# A nanobody on the strands of a bacterial dehydratase

The surface this nanobody covers is made mostly of beta strands, with a loop at one side. It belongs to 3-hydroxyacyl-[acyl-carrier-protein] dehydratase from Mucilaginibacter, an enzyme of fatty acid synthesis, and offers a mix of nonpolar side chains, charged groups and accessible backbone.

Target sequence: MLKDSLYTVNALKHADQQIEAMLVLHPGHAIFKGHYPTQPVLPGACMLQMIKEVLEQALDRQLQLIKAGQIKFLNMIDPEKNAEVGMLIKYIPEDNLLKVTATLTTADGAACKLQGMFQLN

Starting nanobody: QVQLVESGGGLVQAGGSLRLSCAASGSINSDWPLGWYRQAPGKQREVVATSASPDENHYADSVKGRFTISRDNDKNTVDLQMNNLKPEDTADYYCRAFRITSSGRLLSYWGQGTQVTVSS

Here is the predicted structure of the unmutated complex.
Amino acid sequence: MLKDSLYTVNALKHADQQIEAMLVLHPGHAIFKGHYPTQPVLPGACMLQMIKEVLEQALDRQLQLIKAGQIKFLNMIDPEKNAEVGMLIKYIPEDNLLKVTATLTTADGAACKLQGMFQLN
Amino acid sequence: QVQLVESGGGLVQAGGSLRLSCAASGSINSDWPLGWYRQAPGKQREVVATSASPDENHYADSVKGRFTISRDNDKNTVDLQMNNLKPEDTADYYCRAFRITSSGRLLSYWGQGTQVTVSS
């Protein structure tokens, strides 16, 4: 669980099957020291985990990513340059599944786009 | 025209209270998350509190229990009640409205700021 360790959720609005969140990264987190110690970059796996955790918070449910249909990593996120990350999630429920599109954004533009499927646990 | 106008700053003794107010106008409506940020001299701007809706508020750890954010959708205002102020709360305080568009673009508007000075 990366929430409240790697990042905090500083704003979250959930309405009409859409989640709009503002996250702040903690640049001193050990992940940045161990992964890229001379040039810290938010790993793509962390971006995916952050999307999952924000969706879980908004729905108050545990989820499992079961299919990543398309993942685009458009820009690197340097937490010392861009600690503030915007996140937009849209989802469509279908029984115990959620069809999800998600975008992570910084002041420099879109950093990650995901199309995937989560399962309610 | 989009405008955010802050008021309520000033000089206060440690332990005192201030209430900041931000009036939003133009295309900024009740659907926009609003927040208060601050920047002390020589430091990076940091979040203080945000209100995504009247019931969805968030606070920085350094101000929890001392500051209260509230919004009035009819007046299109967001206020920050600051109690038990400390010298380390001294900063320029900024109102912000932001929105993430459907294309994933971050829109952000800032006020001009209001100075808060907390003397010991």
């Amino acid at each position: 669980m990366l929430k409240d360790s790697l990042y905090t959720v500083n704003a979250l609005k959930h309405a009409d099957q859409q989640i709009e969140a503002m996250l702040v990264l903690h640049p001193g987190h050990a992940i940045f020291k161990g992964h890229y110690p001379t040039q810290p970059v938010l790993p793509g796996a962390c971006m995916l985990q952050m999307i999952k955790e924000v969706l879980e918070q908004a729905l108050d449910r545990q989820l499992q990513l079961i299919k990543a249909g398309q993942i685009k990593f458009l820009n690197m996120i340097d937490p010392e340059k861009n600690a503030e990350v915007g996140m937009l999630i849209k989802y469509i429920p279908e029984d115990n599944l959620l069809k999800v599109t998600a975008t992570l954004t910084t002041a420099d533009g879109a950093a990650c786009k995901l199309q995937g499927m989560f399962q309610l646990n | 025209q989009v405008q955010l106008v802050e008021s309520g700053g000033g000089l206060v003794q440690a332990g005192g209270s201030l209430r900041l107010s931000c009036a939003a106008s133009g295309s900024i409506n009740s659907d926009w998350p609003l927040g208060w940020y601050r920047q002390a001299p020589g430091k990076q701007r940091e979040v203080v509190a945000t209100s995504a809706s009247p019931d969805e508020n968030h606070y920085a750890d350094s101000v929890k229990g001392r500051f209260t954010i509230s919004r009035d959708n009819d007046k299109n205002t967001v206020d920050l009640q600051m109690n038990n102020l400390k010298p380390e709360d001294t900063a320029d305080y900024y109102c912000r409205a932001f929105r993430i568009t459907s294309s994933g673009r971050l829109l952000s508007y800032w006020g001009q700021g209001t100075q808060v000075t907390v003397s010991s």

Residues are numbered sequentially along each chain, without an antibody numbering scheme. The binder's CDR1 and CDR2 loops meet the target strand running from Val9 to His14, while CDR3 reaches across the target's Glu20, Met22, Glu84 and Thr105.

Every structure and binding effect here comes from computational prediction, with nothing measured. Each mutant carries a single change and is compared with the template, meaning the best design so far.

## CDR2 along the Val9 to His14 strand

The first mutant, E56Q, leaves predicted binding about the same. The binder's Glu56 only grazes the target's Leu12, Lys13 and His14, whereas glutamine rests against Leu12 and hydrogen bonds to its backbone. Other contacts come and go, including a lost backbone hydrogen bond from binder Ile100 to target Glu20, so gains and losses may cancel. The template keeps Glu56.

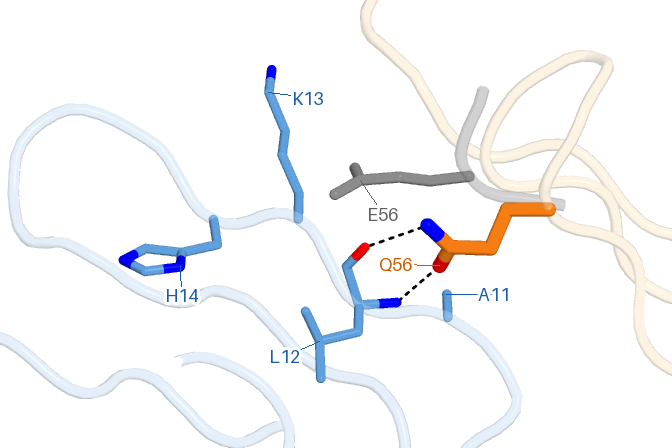
E56Q, with the old side chain in gray, the new one in orange, and target residues Ala11, Leu12, Lys13 and His14 in blue. Only one of the repeated predictions is pictured each time, with dashes for its possible hydrogen bonds; the text counts only contacts that most of the models share.

With S53T, the modelled interaction gets stronger. The binder's Ser53 has no steady contact with the target, but threonine lies against the target's Lys13. Its extra methyl group probably suits the hydrocarbon stretch of lysine, which offers nonpolar surface despite its charged tip. This mutant becomes the template.

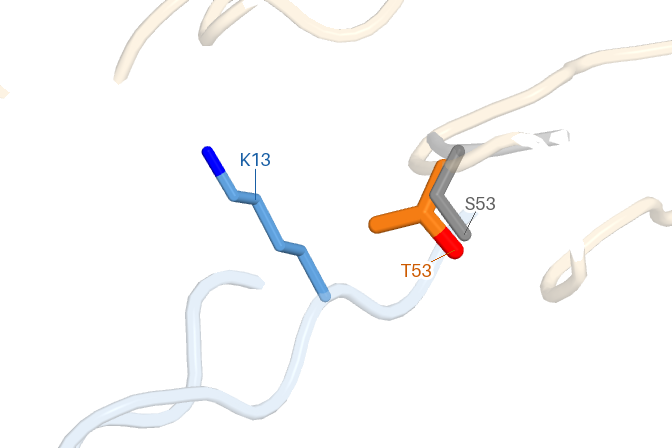
S53T beside the target's Lys13.

H58I is expected to enhance affinity. The binder's His58 hydrogen bonds to the backbone of target Val9 and to Asn10, which it also leans on. Isoleucine gives up those bonds and lies along the target's Asn10, Ala11 and Leu12. Meanwhile, binder Glu56 gains contact with target Lys13 and a hydrogen bond to the His14 backbone, though binder Ile100 leaves target Leu88.

A broader nonpolar fit may be worth more here than hydrogen bonds that compete with water. Ile58 joins Thr53 in the template.

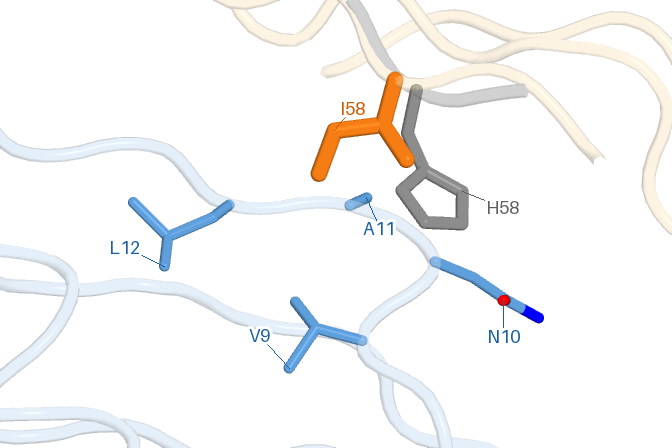
H58I with the target's Val9, Asn10, Ala11 and Leu12.

## CDR3 at Met22 and Glu84

L106V gives a much poorer predicted binder. Both leucine and valine touch the target's Met22, but valine is shorter and branches closer to the backbone. Among other shifts, binder Ile100 loses its backbone hydrogen bond to target Glu20 and its contact with Thr105. The change may therefore disturb how the rest of CDR3 sits, and Leu106 stays.

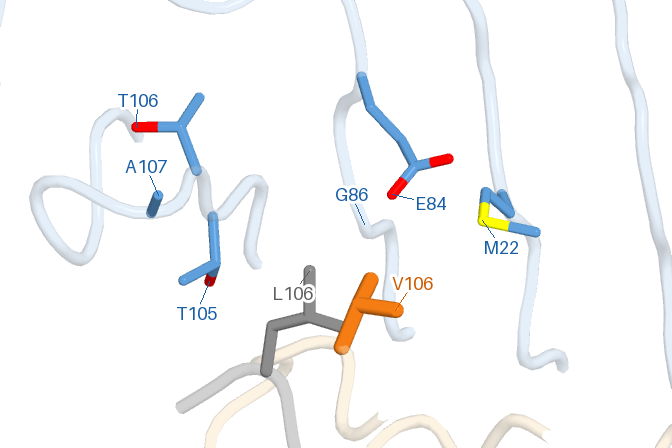
L106V among target residues including Met22, Glu84 and Thr105.

The modelled interaction gets weaker with R96K. Lysine preserves the salt bridge that the binder's Arg96 makes with target Glu84, and binder Leu106 even gains contacts, while binder Pro33 parts from target Glu20. These contacts do not clearly explain the decline. Arginine's longer reach and flat, multiply bonding tip may matter beyond its charge, and the template retains it.

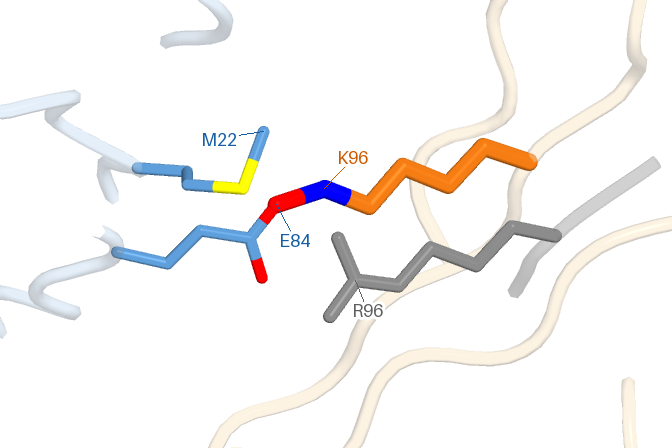
R96K with the target's Met22 and Glu84.

## Around Lys13 and Ala11

In CDR1, D31L is expected to reduce affinity sharply. The binder's Asp31 makes a backbone hydrogen bond to target Lys13, while the leucine mutant cannot be placed reliably on the target. Leucine has the same backbone groups, so that bond alone is no explanation. A nonpolar side chain may simply be unwelcome where aspartate sits near a positive charge. The change is dropped.

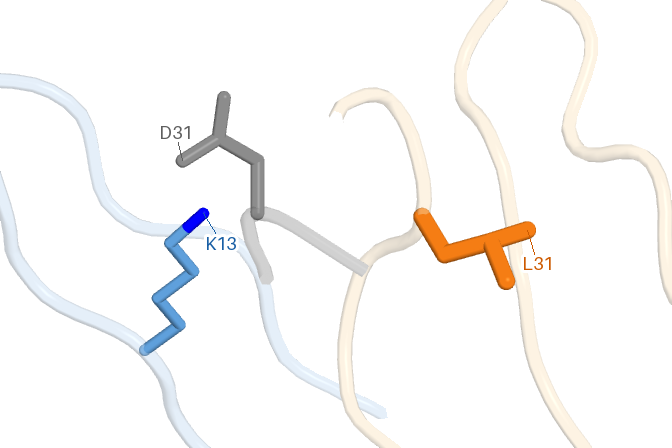
D31L laid onto the template's pose, next to the target's Lys13.

The CDR3 change F98I makes a far poorer predicted binder. The binder's Phe98 rests on both Ala11 and Met22 of the target, and with isoleucine the binding arrangement becomes too uncertain to assign contacts. A broad, flat ring plausibly spans this nonpolar patch in a way that a smaller, branched chain cannot. Phe98 remains.

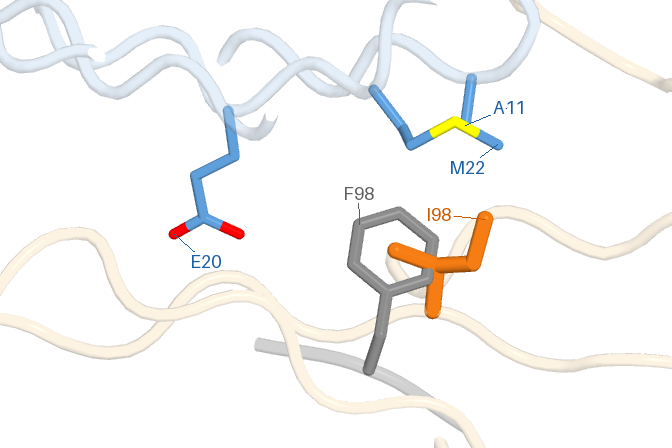
F98I with the target's Ala11, Glu20 and Met22.

## Position 57 in CDR2

N57H makes essentially no difference to predicted affinity. Neither asparagine nor histidine holds a lasting contact with the target, which probably explains the tolerance. The neighboring binder residue Ile58 picks up target Val9 without evident benefit, and the template is unchanged.

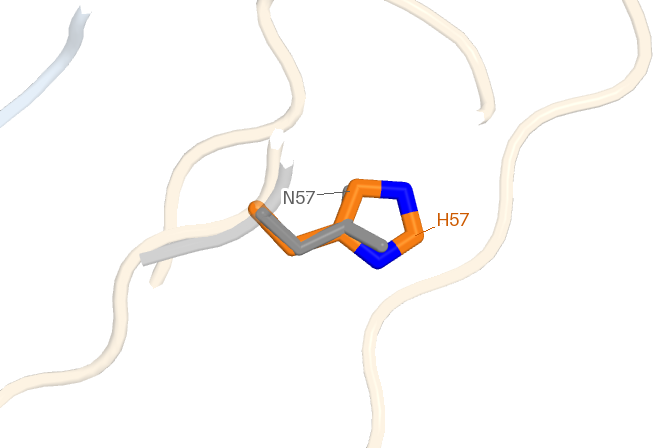
N57H, with no target residue near enough to be drawn.

## The surface around Met22 and Glu20

With L106H, the modelled interaction gets much weaker. Where the binder's leucine sits against target Met22, histidine only skims Met22, Glu84, Thr106 and Ala107. Binder Thr53 and Glu56 also lose touch with target Lys13, although binder Asp31 gains a salt bridge to it. A polar ring seems a poor partner for methionine's greasy side chain here, and the template keeps leucine.

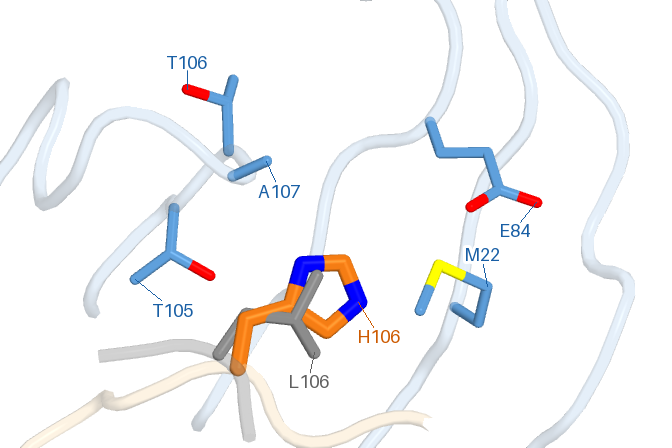
L106H near the target's Met22, Glu84, Thr105, Thr106 and Ala107.

P33I, in CDR1, yields a better predicted binder. The binder's Pro33 touches target Glu20, whereas isoleucine settles against Ala11 and Lys13. The backbone hydrogen bond to Lys13 passes from binder Asp31 to Ser30, and binder Ile100 regains target Leu88.

The improvement comes even though binder Thr53 and Glu56 no longer lie against Lys13. As at position 58, a branched nonpolar side chain appears to suit the strand around the target's small Ala11. Ile33 is carried forward with Thr53 and Ile58.

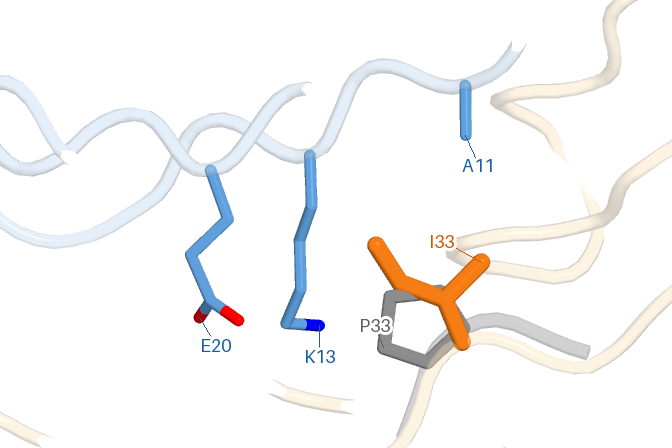
P33I with the target's Ala11, Lys13 and Glu20.

On this template, L106F is expected to reduce affinity. Phenylalanine keeps leucine's contact with target Met22, but binder Ile100 loses target Leu88, perhaps because the bulkier ring nudges the loop. Taken with valine and histidine, this suggests that the position needs leucine's shape as well as its nonpolar character. The change is not kept.

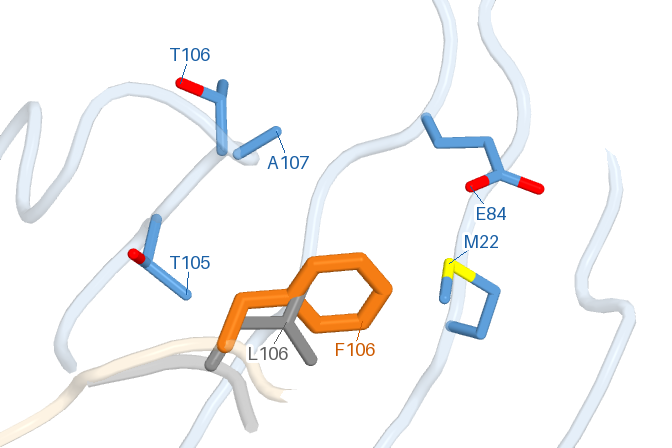
L106F among target residues including Met22, Glu84 and Thr106.

R96Y makes the modelled interaction much weaker. The binder's salt bridge to target Glu84 gives way to a hydrogen bond from tyrosine, which also meets target Met22. Binder Leu106 loses Met22, and binder Phe98 trades target Ala11 for Ala21. Both the missing charge and the displaced neighbors could contribute, and this mutant cannot separate them. Arg96 stays.

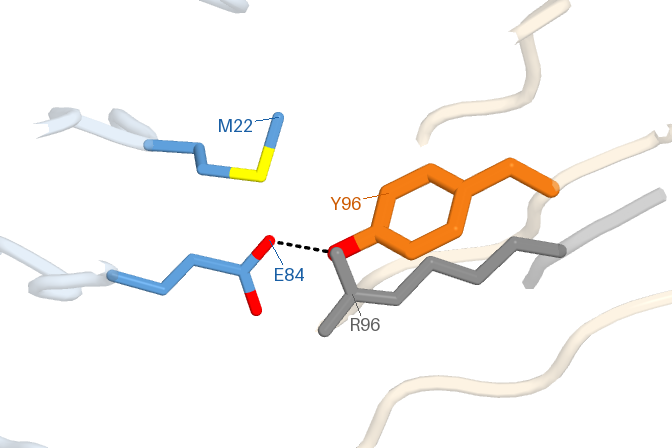
R96Y beside the target's Met22 and Glu84.

## Polar side chains near His14 and Glu20

Tried on the current template, E56Q leaves expected affinity about level. Glutamate and glutamine both hydrogen bond to the backbone of target His14, so the negative charge appears dispensable. Binder Asp31 recovers its backbone bond to target Lys13 with no clear effect, and Glu56 is retained.

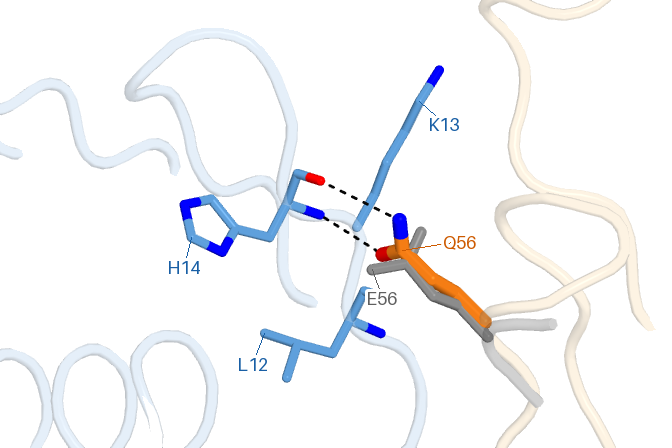
E56Q with the target's Leu12, Lys13 and His14.

The R99G mutant is a poorer predicted binder. The binder's Arg99 forms a salt bridge with target Glu20 in the starting design, but in this template it only brushes that residue, as does glycine. The contacts thus leave the loss unexplained. Glycine's flexibility might loosen the segment carrying the binder's Phe98 and Ile100. The template keeps arginine.

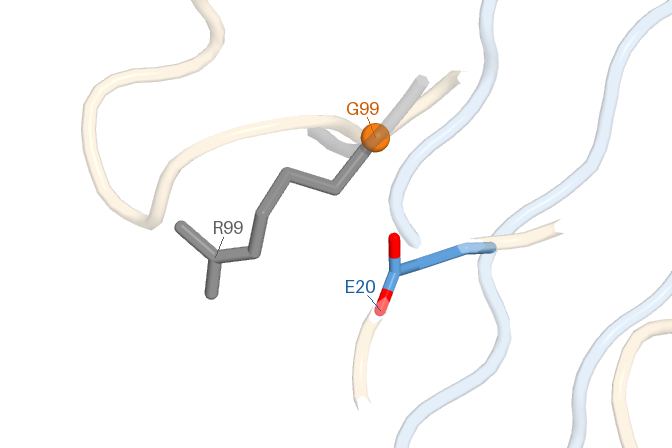
R99G near the target's Glu20.

With R99K, the modelled interaction holds roughly steady. Lysine, like arginine, makes only glancing contact with target Glu20, and the backbone bond from binder Asp31 to target Lys13 reappears. Either long, positive side chain seems adequate here, in contrast to position 96. The template stays as it is.

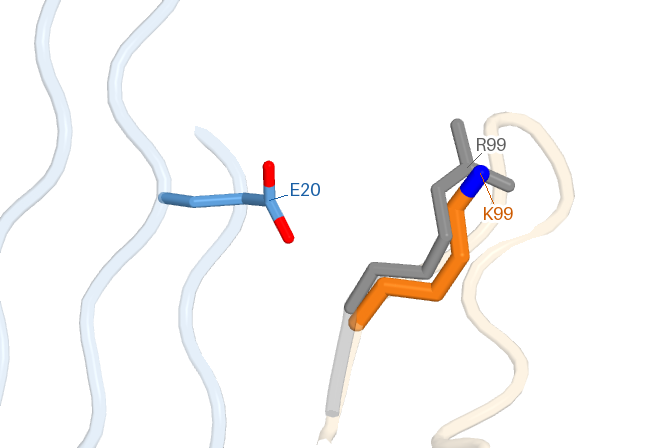
R99K near the target's Glu20.

## The interface as a whole

The best design overall combines P33I, S53T and H58I. It is a far better predicted binder than the starting nanobody, and its interface is modelled with confidence.

Final nanobody: QVQLVESGGGLVQAGGSLRLSCAASGSINSDWILGWYRQAPGKQREVVATSATPDENIYADSVKGRFTISRDNDKNTVDLQMNNLKPEDTADYYCRAFRITSSGRLLSYWGQGTQVTVSS

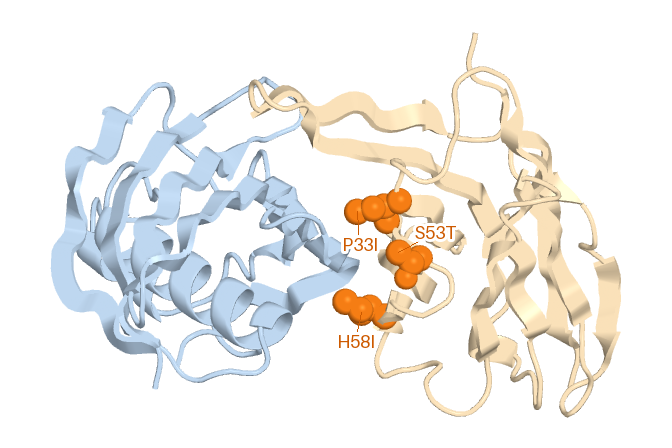
The final complex, with the target in pale blue, the binder in pale orange, and the side chains changed by P33I, S53T and H58I as orange spheres.

Along the target strand from Asn10 to Lys13, the predictions favor branched nonpolar side chains, with isoleucine at binder positions 33 and 58. Threonine is preferred to serine at 53, although its direct contact is absent from the final complex. Hydrogen bonds involving backbone groups accompany this packing, through the binder's Ser30, Thr50 and Glu56.

In CDR3, the predictions favor phenylalanine at 98 across target Ala11 and Met22, leucine at 106 against Met22, and arginine at 96 paired with Glu84. Binder Ile100 also covers target Glu20 and Gly86 through Leu88, though no mutant tests it.

There is room for glutamine at binder position 56, histidine at 57 or lysine at 99, with no expected gain. The changes to avoid, on these predictions, are leucine at 31, isoleucine at 98, glycine at 99, lysine or tyrosine at 96, and valine, histidine or phenylalanine at 106. Around the target's Met22 and Glu84, matching charge or greasiness is not enough in the models, and side-chain shape appears to matter too.